# Nanobody variants against a 4Fe-4S ferredoxin-type domain-containing protein

The target was a 4Fe-4S ferredoxin-type domain-containing protein.

Target sequence: MIRVDVSKCTGCRRCETVCAFFHTGKVSNRLARIKVVNLYESGIDGPVVCAQCKERYCMDCPVNALTIGSVGQIIYSPTGCVLCGTCETQCPIGAIEVFNECVYVCDLCGGRPKCVEACTEGAITYDPDGDMSLESLEKAEKMNPDQKRHNYVRKQGEELRKTWRGERA

Starting nanobody, numbered sequentially along the chain: EVQLVESGGGLVQAGGSLRLSCAASGSISSINEMGWYRQAPGKQRVVVASIDRKGTPLYSNSVKGRFTISRDNAKNTVYLQMNSLKPEDTAVYYCWLLERGLRFYWGQGTQVTVSS

Predicted complex (target, then binder):
Amino acid sequence: MIRVDVSKCTGCRRCETVCAFFHTGKVSNRLARIKVVNLYESGIDGPVVCAQCKERYCMDCPVNALTIGSVGQIIYSPTGCVLCGTCETQCPIGAIEVFNECVYVCDLCGGRPKCVEACTEGAITYDPDGDMSLESLEKAEKMNPDQKRHNYVRKQGEELRKTWRGERA
Amino acid sequence: EVQLVESGGGLVQAGGSLRLSCAASGSISSINEMGWYRQAPGKQRVVVASIDRKGTPLYSNSVKGRFTISRDNAKNTVYLQMNSLKPEDTAVYYCWLLERGLRFYWGQGTQVTVSS
Repeated sequence: MIRVDVSKCTGCRRCETVCAFFHTGKVSNRLARIKVVNLYESGIDGPVVCAQCKERYCMDCPVNALTIGSVGQIIYSPTGCVLCGTCETQCPIGAIEVFNECVYVCDLCGGRPKCVEACTEGAITYDPDGDMSLESLEKAEKMNPDQKRHNYVRKQGEELRKTWRGERA
Repeated sequence: EVQLVESGGGLVQAGGSLRLSCAASGSISSINEMGWYRQAPGKQRVVVASIDRKGTPLYSNSVKGRFTISRDNAKNTVYLQMNSLKPEDTAVYYCWLLERGLRFYWGQGTQVTVSS
């Protein structure tokens, strides 16, 4: 699973660049499956990417265009996809988007994530045995993916401020 | 500049085999990883297999046990041995190379067609 530590993120966006280029051959960060949020009001930057969460809310796809691969990654098959946006709406953190007649979601680069390799600060790590629940989050179905990503990083920033009263490793 | 040239594609009957090759040329400083994508008509590119600088392979679930990736460091070449081919393996196969410093290079692709 991809793990994110917002306390280490510098907001450099190298993870976006490598992700977009690896998957599409283009340097357009719009095409990245990982997105950095900058929260200027708190000085917190954080990448948001599919957590390979326990709930798998996106798997409620009505045409079964999404499957789970051998390393827990989401695999999108466009053949049956009708671009309804249910997967985008169901994800509470904005880690999956529908645009350009395509679904964009992290596939772990097949098990060797390039965003982890690109992150020089260690803010993004890969734990293949890791497990994460998003059950505590509201789905916020009326928000677009970018708004969901901002809310998620804001929540992580609030938790970080609580821990700053005590020393953290 | 690095250039990648794929070869070995073609038409094959289901159950058959093909061996793809990808030769890298030009100013190559240090190779972190080489691998293969494939893209079927109307689909996104998907990772097929890769091999890192230590020689550790990685396979997608759909090809594990049927495909074997290998590299020849002396020739800067990566190979994909594709056995037990299925019609769903039909795609354009693209070689890619990740150089140190996160520079990616892509080949032009080679067509693989598996008839039923």

All complexes were modeled and all binding outcomes predicted from them, not measured.

## 1. Pro57Leu, Leu58Phe and Trp96Phe

The first variant combined Pro57Leu and Leu58Phe in the binder's CDR2 loop with Trp96Phe in CDR3. The starting design, which served as the reference, had no reliable placement on the target, so the original residues' contacts were unknown. With these changes, predicted binding went down. The variant also lacked a dependable pose, and no single change could be blamed.

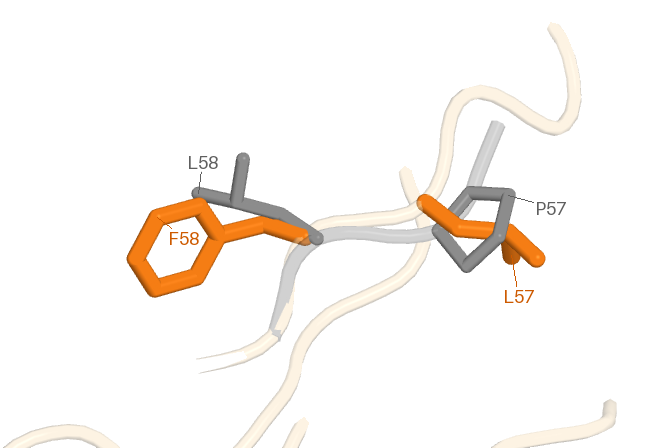
Leu58Phe and Pro57Leu, with old side chains in gray and new in orange; target residues, blue in these close-ups, are here too distant to draw. In every panel, a dashed line is a polar contact in that particular model; only those that persist from model to model count as bonds in the text.

## 2. Trp96Asp

Trp96Asp replaced a large CDR3 aromatic residue, whose partners were unknown, with a small acidic one. When it was present, the binder's modeled hold on the target loosened. No trustworthy pose emerged, although a charge may have been a poor substitute for a broad hydrophobic surface.

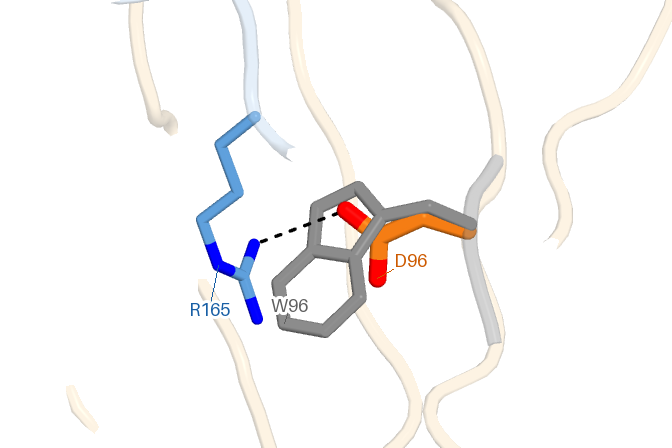
Trp96Asp, shown with target Arg165.

## 3. Leu58Phe

Leu58Phe alone put an aromatic ring in place of a CDR2 leucine with no assignable contacts. For the binder carrying it, predicted affinity fell. The placement remained uncertain, so the contacts offered no explanation.

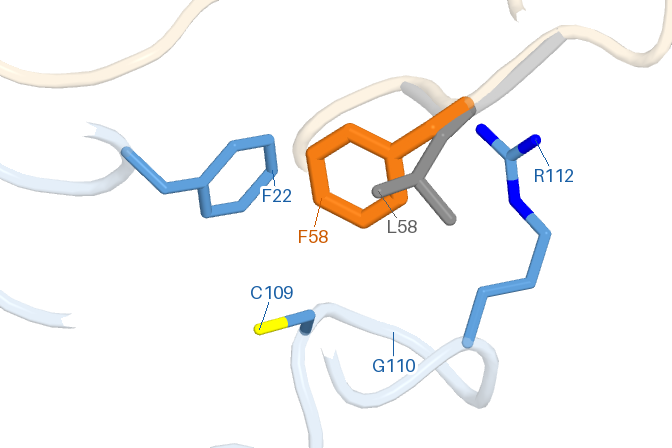
Leu58Phe, shown with target Phe22, Cys109, Gly110 and Arg112.

## 4. Leu102Val

Leu102Val shortened a hydrophobic CDR3 side chain whose partners were undefined. Computed binding went down. Valine reaches less far than leucine, but without a credible pose the decline could not be traced to a lost contact.

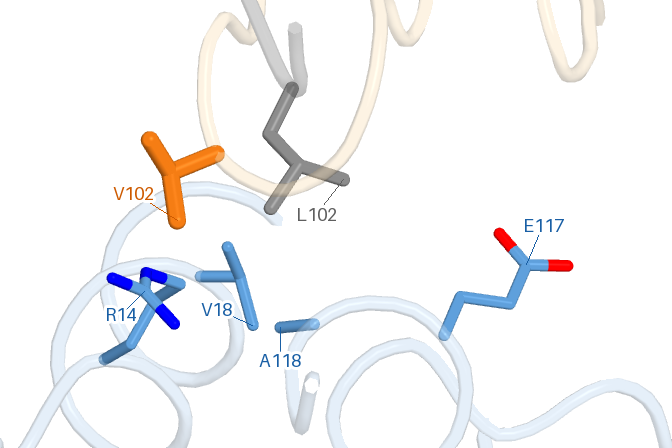
Leu102Val, shown with target Arg14, Val18, Glu117 and Ala118.

## 5. Pro57Met, Leu58Glu and Leu98Gln

Pro57Met and Leu58Glu in CDR2 were joined by Leu98Gln in CDR3, all at positions without established contacts. With all three present, the predicted hold weakened. The variant could not be placed reliably, and the loss of proline's rigidity could not be separated from the replacement of two leucines by polar residues.

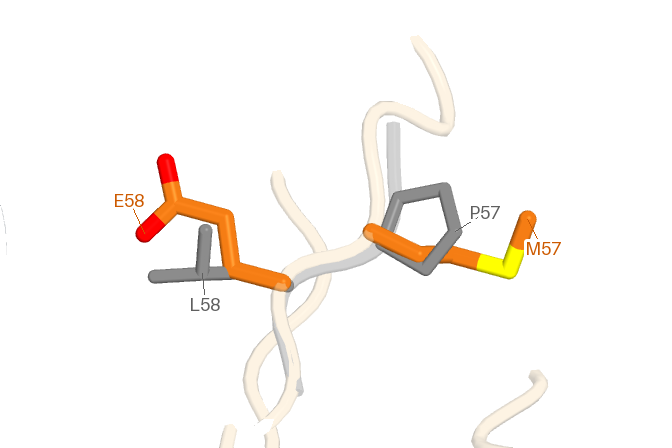
Leu58Glu and Pro57Met, with no target residue near enough to draw.

## 6. Asp52Glu

Asp52Glu lengthened an acidic CDR2 side chain, again of unknown contacts, by one methylene group. When the binder carried it, expected affinity fell, and the starting design remained the reference. The pose was still unresolved, but the result hinted that length mattered here even with the charge preserved.

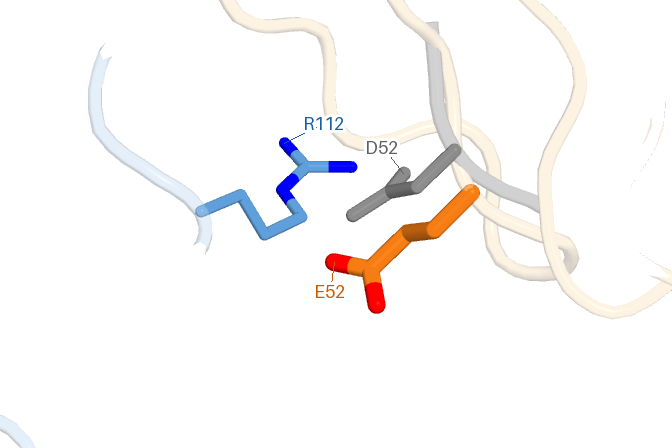
Asp52Glu, shown with target Arg112.

## 7. Arg53Ser, Thr56Ile and Leu98Ile

Arg53Ser and Thr56Ile in CDR2 were combined with Leu98Ile in CDR3, none of the old residues having known partners. Predicted binding went up sharply, and this variant became the reference.

The binder now adopted a defined pose. Its Ile98 packed against Phe21 in a target helix, Ile56 formed a backbone hydrogen bond with Arg112 in a target loop, and Ser53 made no consistent contact. Removing binder Arg53 may have eased repulsion from target Arg112 and Lys114, while the branched Ile98 may have fitted the aromatic ring better. No change was tested alone, so the gain belonged to the set.

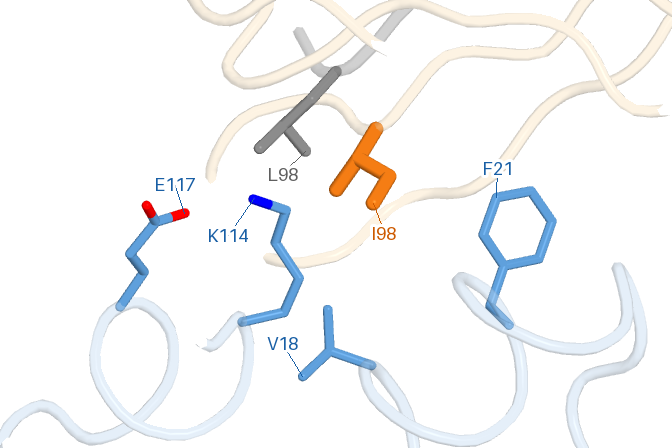
Leu98Ile, shown with target Val18, Phe21, Lys114 and Glu117.

## 8. Trp96Phe

Trp96Phe reduced the size of a CDR3 aromatic residue that lay against target Phe21 and Phe22. With it present, the modeled hold tightened, and the change was carried into the reference.

Phe96 kept both contacts, and binder Ser50 gained one with target Phe22. The smaller ring probably let the binder settle more closely while preserving the aromatic packing that aspartate could not have offered. The same change had been part of the unfavorable first variant, but with different companions and no defined pose.

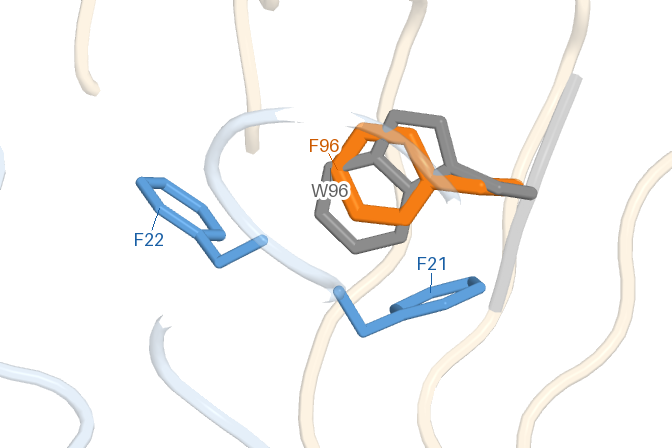
Trp96Phe, shown with target Phe21 and Phe22.

## 9. Ile51Leu, Phe104Asp and Tyr105Leu

Ile51Leu in CDR2 accompanied Phe104Asp and Tyr105Leu in CDR3. Phe104 had packed against target Thr17, Val18, Phe21 and Val27, whereas Ile51 only grazed target Arg112 and Tyr105 target Phe21. For this binder, predicted affinity fell steeply, and the reference was kept. The pose was no longer reliable. A carboxylate in a largely hydrophobic patch was the likeliest cause, though it was not isolated.

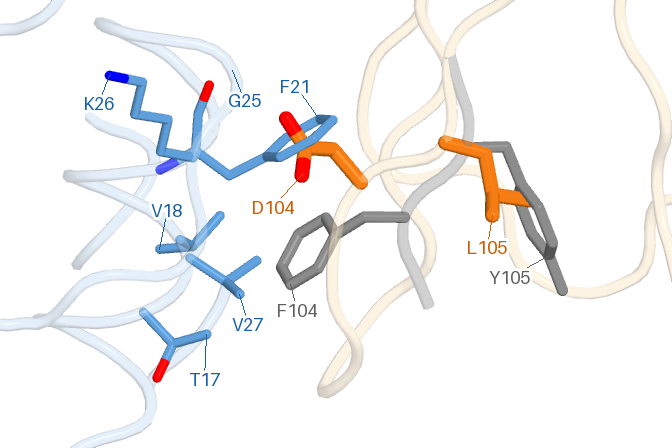
Phe104Asp and Tyr105Leu, shown with target Thr17, Val18, Phe21 and Val27.

## 10. Asn32Asp, Glu33Asp and Leu97Val

This variant carried Asn32Asp and Glu33Asp in CDR1 and Leu97Val in CDR3. Glu33 had formed salt bridges with target Arg112 and Lys114, packed against the latter and lain near the like-charged Glu117. Asn32 had brushed target Glu117, and Leu97 target Phe21. With these changes present, the computed hold loosened greatly.

Asp33 kept the Lys114 salt bridge and stayed near Glu117, but lost the packing and the bridge to Arg112. Asp32 had no persistent contact, and Val97 still only skimmed Phe21. The shorter Asp33 probably could not span both basic residues, although the other changes may have contributed.

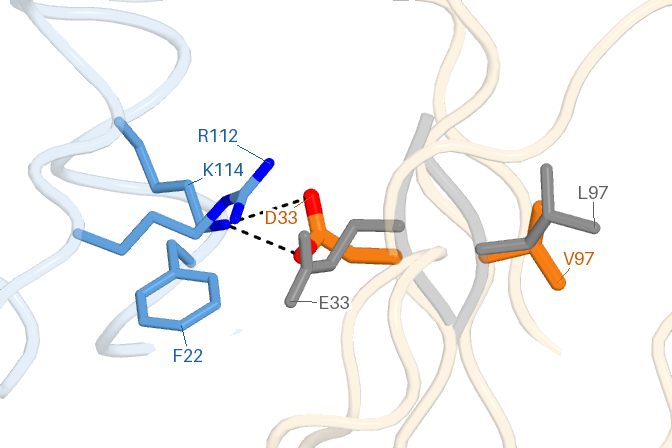
Glu33Asp and Leu97Val, shown with target Phe22, Arg112 and Lys114.

## 11. Asn32Trp, Gly101Ser and Phe104Gln

Asn32Trp in CDR1 was combined with Gly101Ser and Phe104Gln in CDR3. Asn32 had lightly touched target Glu117, Gly101 had no regular partner, and Phe104 had covered the patch around target Val18 and Phe21. Predicted binding went far down. No dependable pose remained. Polar glutamine plausibly suited the patch poorly, but the bulk of Trp32 or the loss of glycine's flexibility could also have mattered.

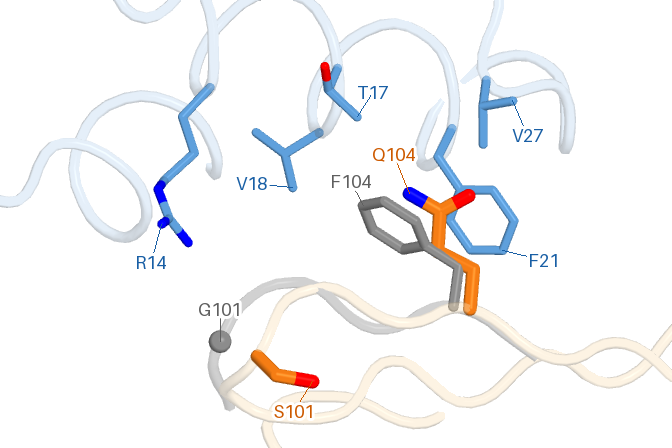
Phe104Gln and Gly101Ser, shown with target Arg14, Thr17, Val18, Phe21 and Val27.

## 12. Phe104Leu

Phe104Leu alone exchanged the CDR3 ring lying against target Thr17, Val18, Phe21 and Val27 for a smaller aliphatic group. With leucine present, the modeled hold loosened. Leu104 retained only the contact with Phe21. Hydrophobic character alone appeared insufficient, and the ring's breadth was probably needed to reach the rest of the patch.

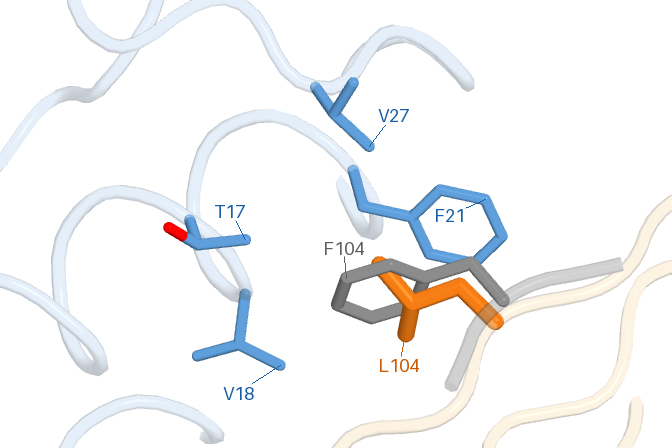
Phe104Leu, shown with target Thr17, Val18, Phe21 and Val27.

## 13. Ile56Gln, Gly101Asp and Phe104Val

Ile56Gln changed the CDR2 residue that shared a backbone hydrogen bond with target Arg112. In CDR3, Gly101Asp replaced a residue without stable contacts, and Phe104Val replaced the ring on the hydrophobic patch. When the binder carried all three, expected affinity fell sharply. Its placement became uncertain. Valine was probably too small to cover the patch, though its effect was not separated from the others.

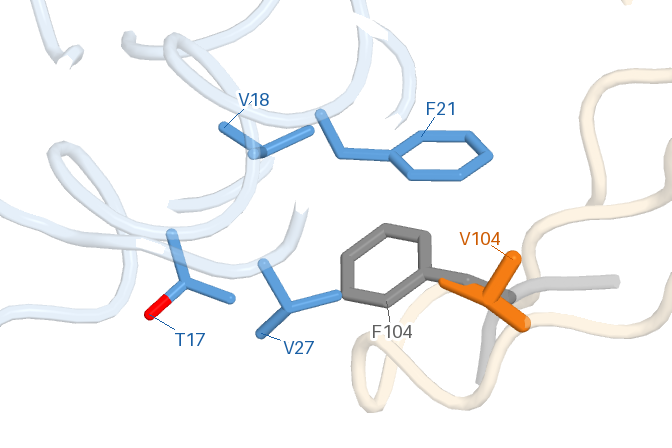
Phe104Val, shown with target Thr17, Val18, Phe21 and Val27.

## 14. Leu58Glu, Phe96Val and Phe104Tyr

Leu58Glu in CDR2 was joined by Phe96Val and Phe104Tyr in CDR3. Leu58 had rested against target Arg112, Phe96 against target Phe21 and Phe22, and Phe104 against the adjoining patch. Computed binding dropped by a wide margin. The variant had no credible pose, even though glutamate could in principle pair with arginine. Disturbing three packing residues at once was the likely reason, so tyrosine could not be judged individually.

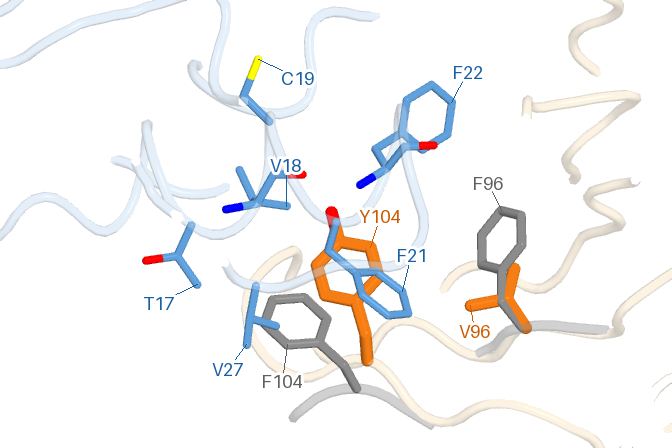
Phe104Tyr and Phe96Val, shown with target Thr17, Val18, Phe21, Phe22 and Val27.

## 15. Asn32Lys

Asn32Lys introduced a positive charge at a CDR1 position in marginal contact with target Glu117. With lysine present, the predicted hold weakened greatly. Lys32 formed no lasting contact with the target, despite the acidic residue nearby. The contacts did not explain so large a loss.

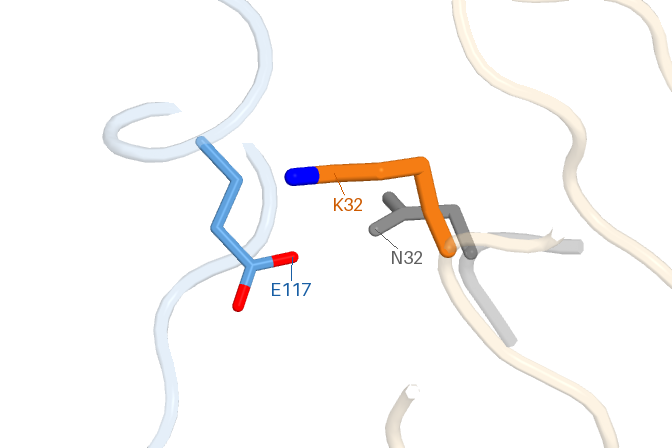
Asn32Lys, shown with target Glu117.

## 16. Phe104Ile

Phe104Ile put a β-branched side chain in place of the CDR3 ring that met target Thr17, Val18, Phe21 and Val27. For the binder carrying it, predicted affinity fell steeply. Unlike the leucine variant, it could not be placed reliably. Because leucine and isoleucine are isomers, branching next to the backbone probably added to the cost of losing the ring.

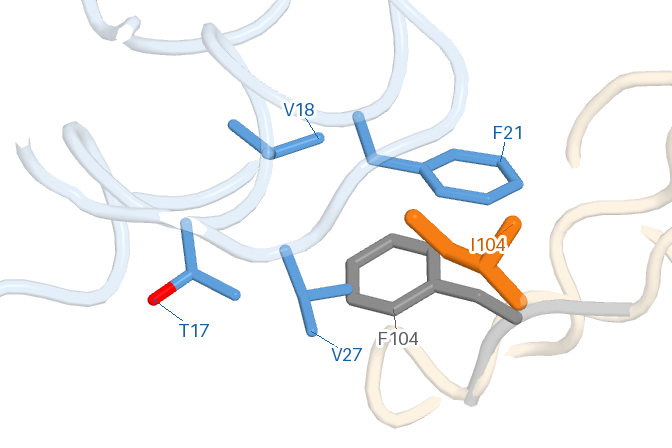
Phe104Ile, shown with target Thr17, Val18, Phe21 and Val27.

## 17. Gly101Leu, Leu102Asn and Tyr105Ser

Gly101Leu, Leu102Asn and Tyr105Ser all lay in CDR3. Leu102 had packed against target Arg14, Val18 and Ala118, while Tyr105 had grazed target Phe21 and Gly101 had no consistent partner. Modeled binding went down sharply, and the reference was retained. No reliable pose was found. Polar asparagine may have given up the packing of Leu102, though the other changes could also have reshaped the loop.

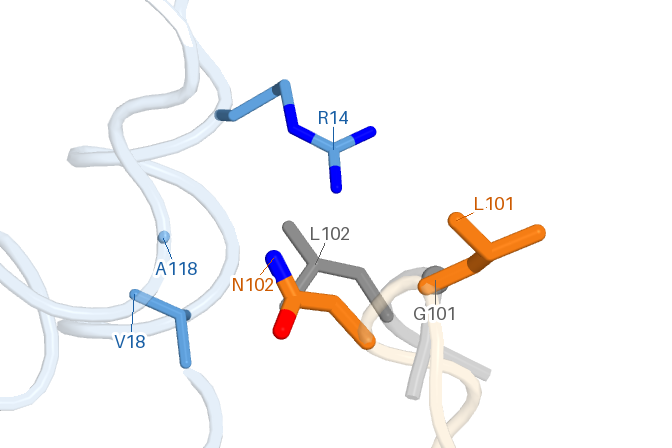
Leu102Asn and Gly101Leu, shown with target Arg14, Val18 and Ala118.

## Final design and target preferences

The best design was variant 8, which carried Arg53Ser, Thr56Ile, Trp96Phe and Leu98Ile. It was predicted to bind far better than the starting design, and its interface was modeled with moderate confidence.

Final sequence: EVQLVESGGGLVQAGGSLRLSCAASGSISSINEMGWYRQAPGKQRVVVASIDSKGIPLYSNSVKGRFTISRDNAKNTVYLQMNSLKPEDTAVYYCFLIERGLRFYWGQGTQVTVSS

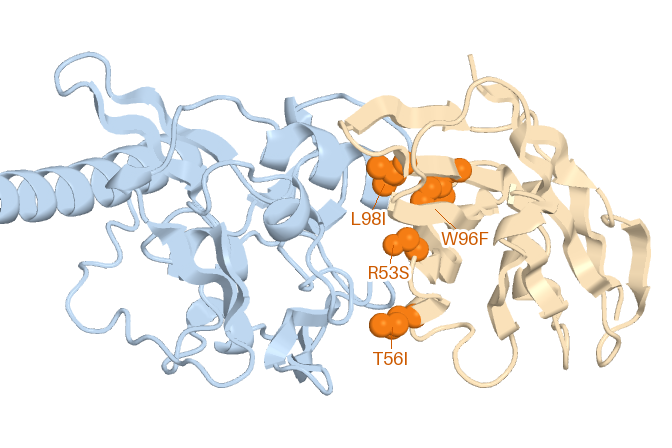
The whole final complex, with the target in pale blue, the binder in pale orange and side chains that differ from the start as orange spheres.

The predictions favored a hydrophobic, largely aromatic binder surface around target Phe21 and Phe22. Phenylalanine was preferred to tryptophan at binder position 96, where it met both rings, and to leucine or isoleucine at 104, where it also reached target Thr17, Val18 and Val27. Binder Ile98 added aliphatic packing on Phe21, and Leu102 extended the surface to target Arg14, Val18 and Ala118. Binder Ser50 and the framework residues Tyr37, Val47 and Trp106, none of them varied, completed this face, with Tyr37 hydrogen bonding to the Phe21 backbone.

Opposite target Arg112 and Lys114, the favored design offered acidic side chains of suitable length: Glu33 bridged both, and Asp52 paired with Arg112. That arginine also received packing from binder Leu58 and a backbone hydrogen bond involving Ile56, while position 53 held a small neutral residue.

The predictions argued against removing the ring at binder position 104 and against lysine at 32. Less directly, because the changes came in groups, they also disfavored shortening Glu33 and placing polar residues at the packing positions 58 and 102.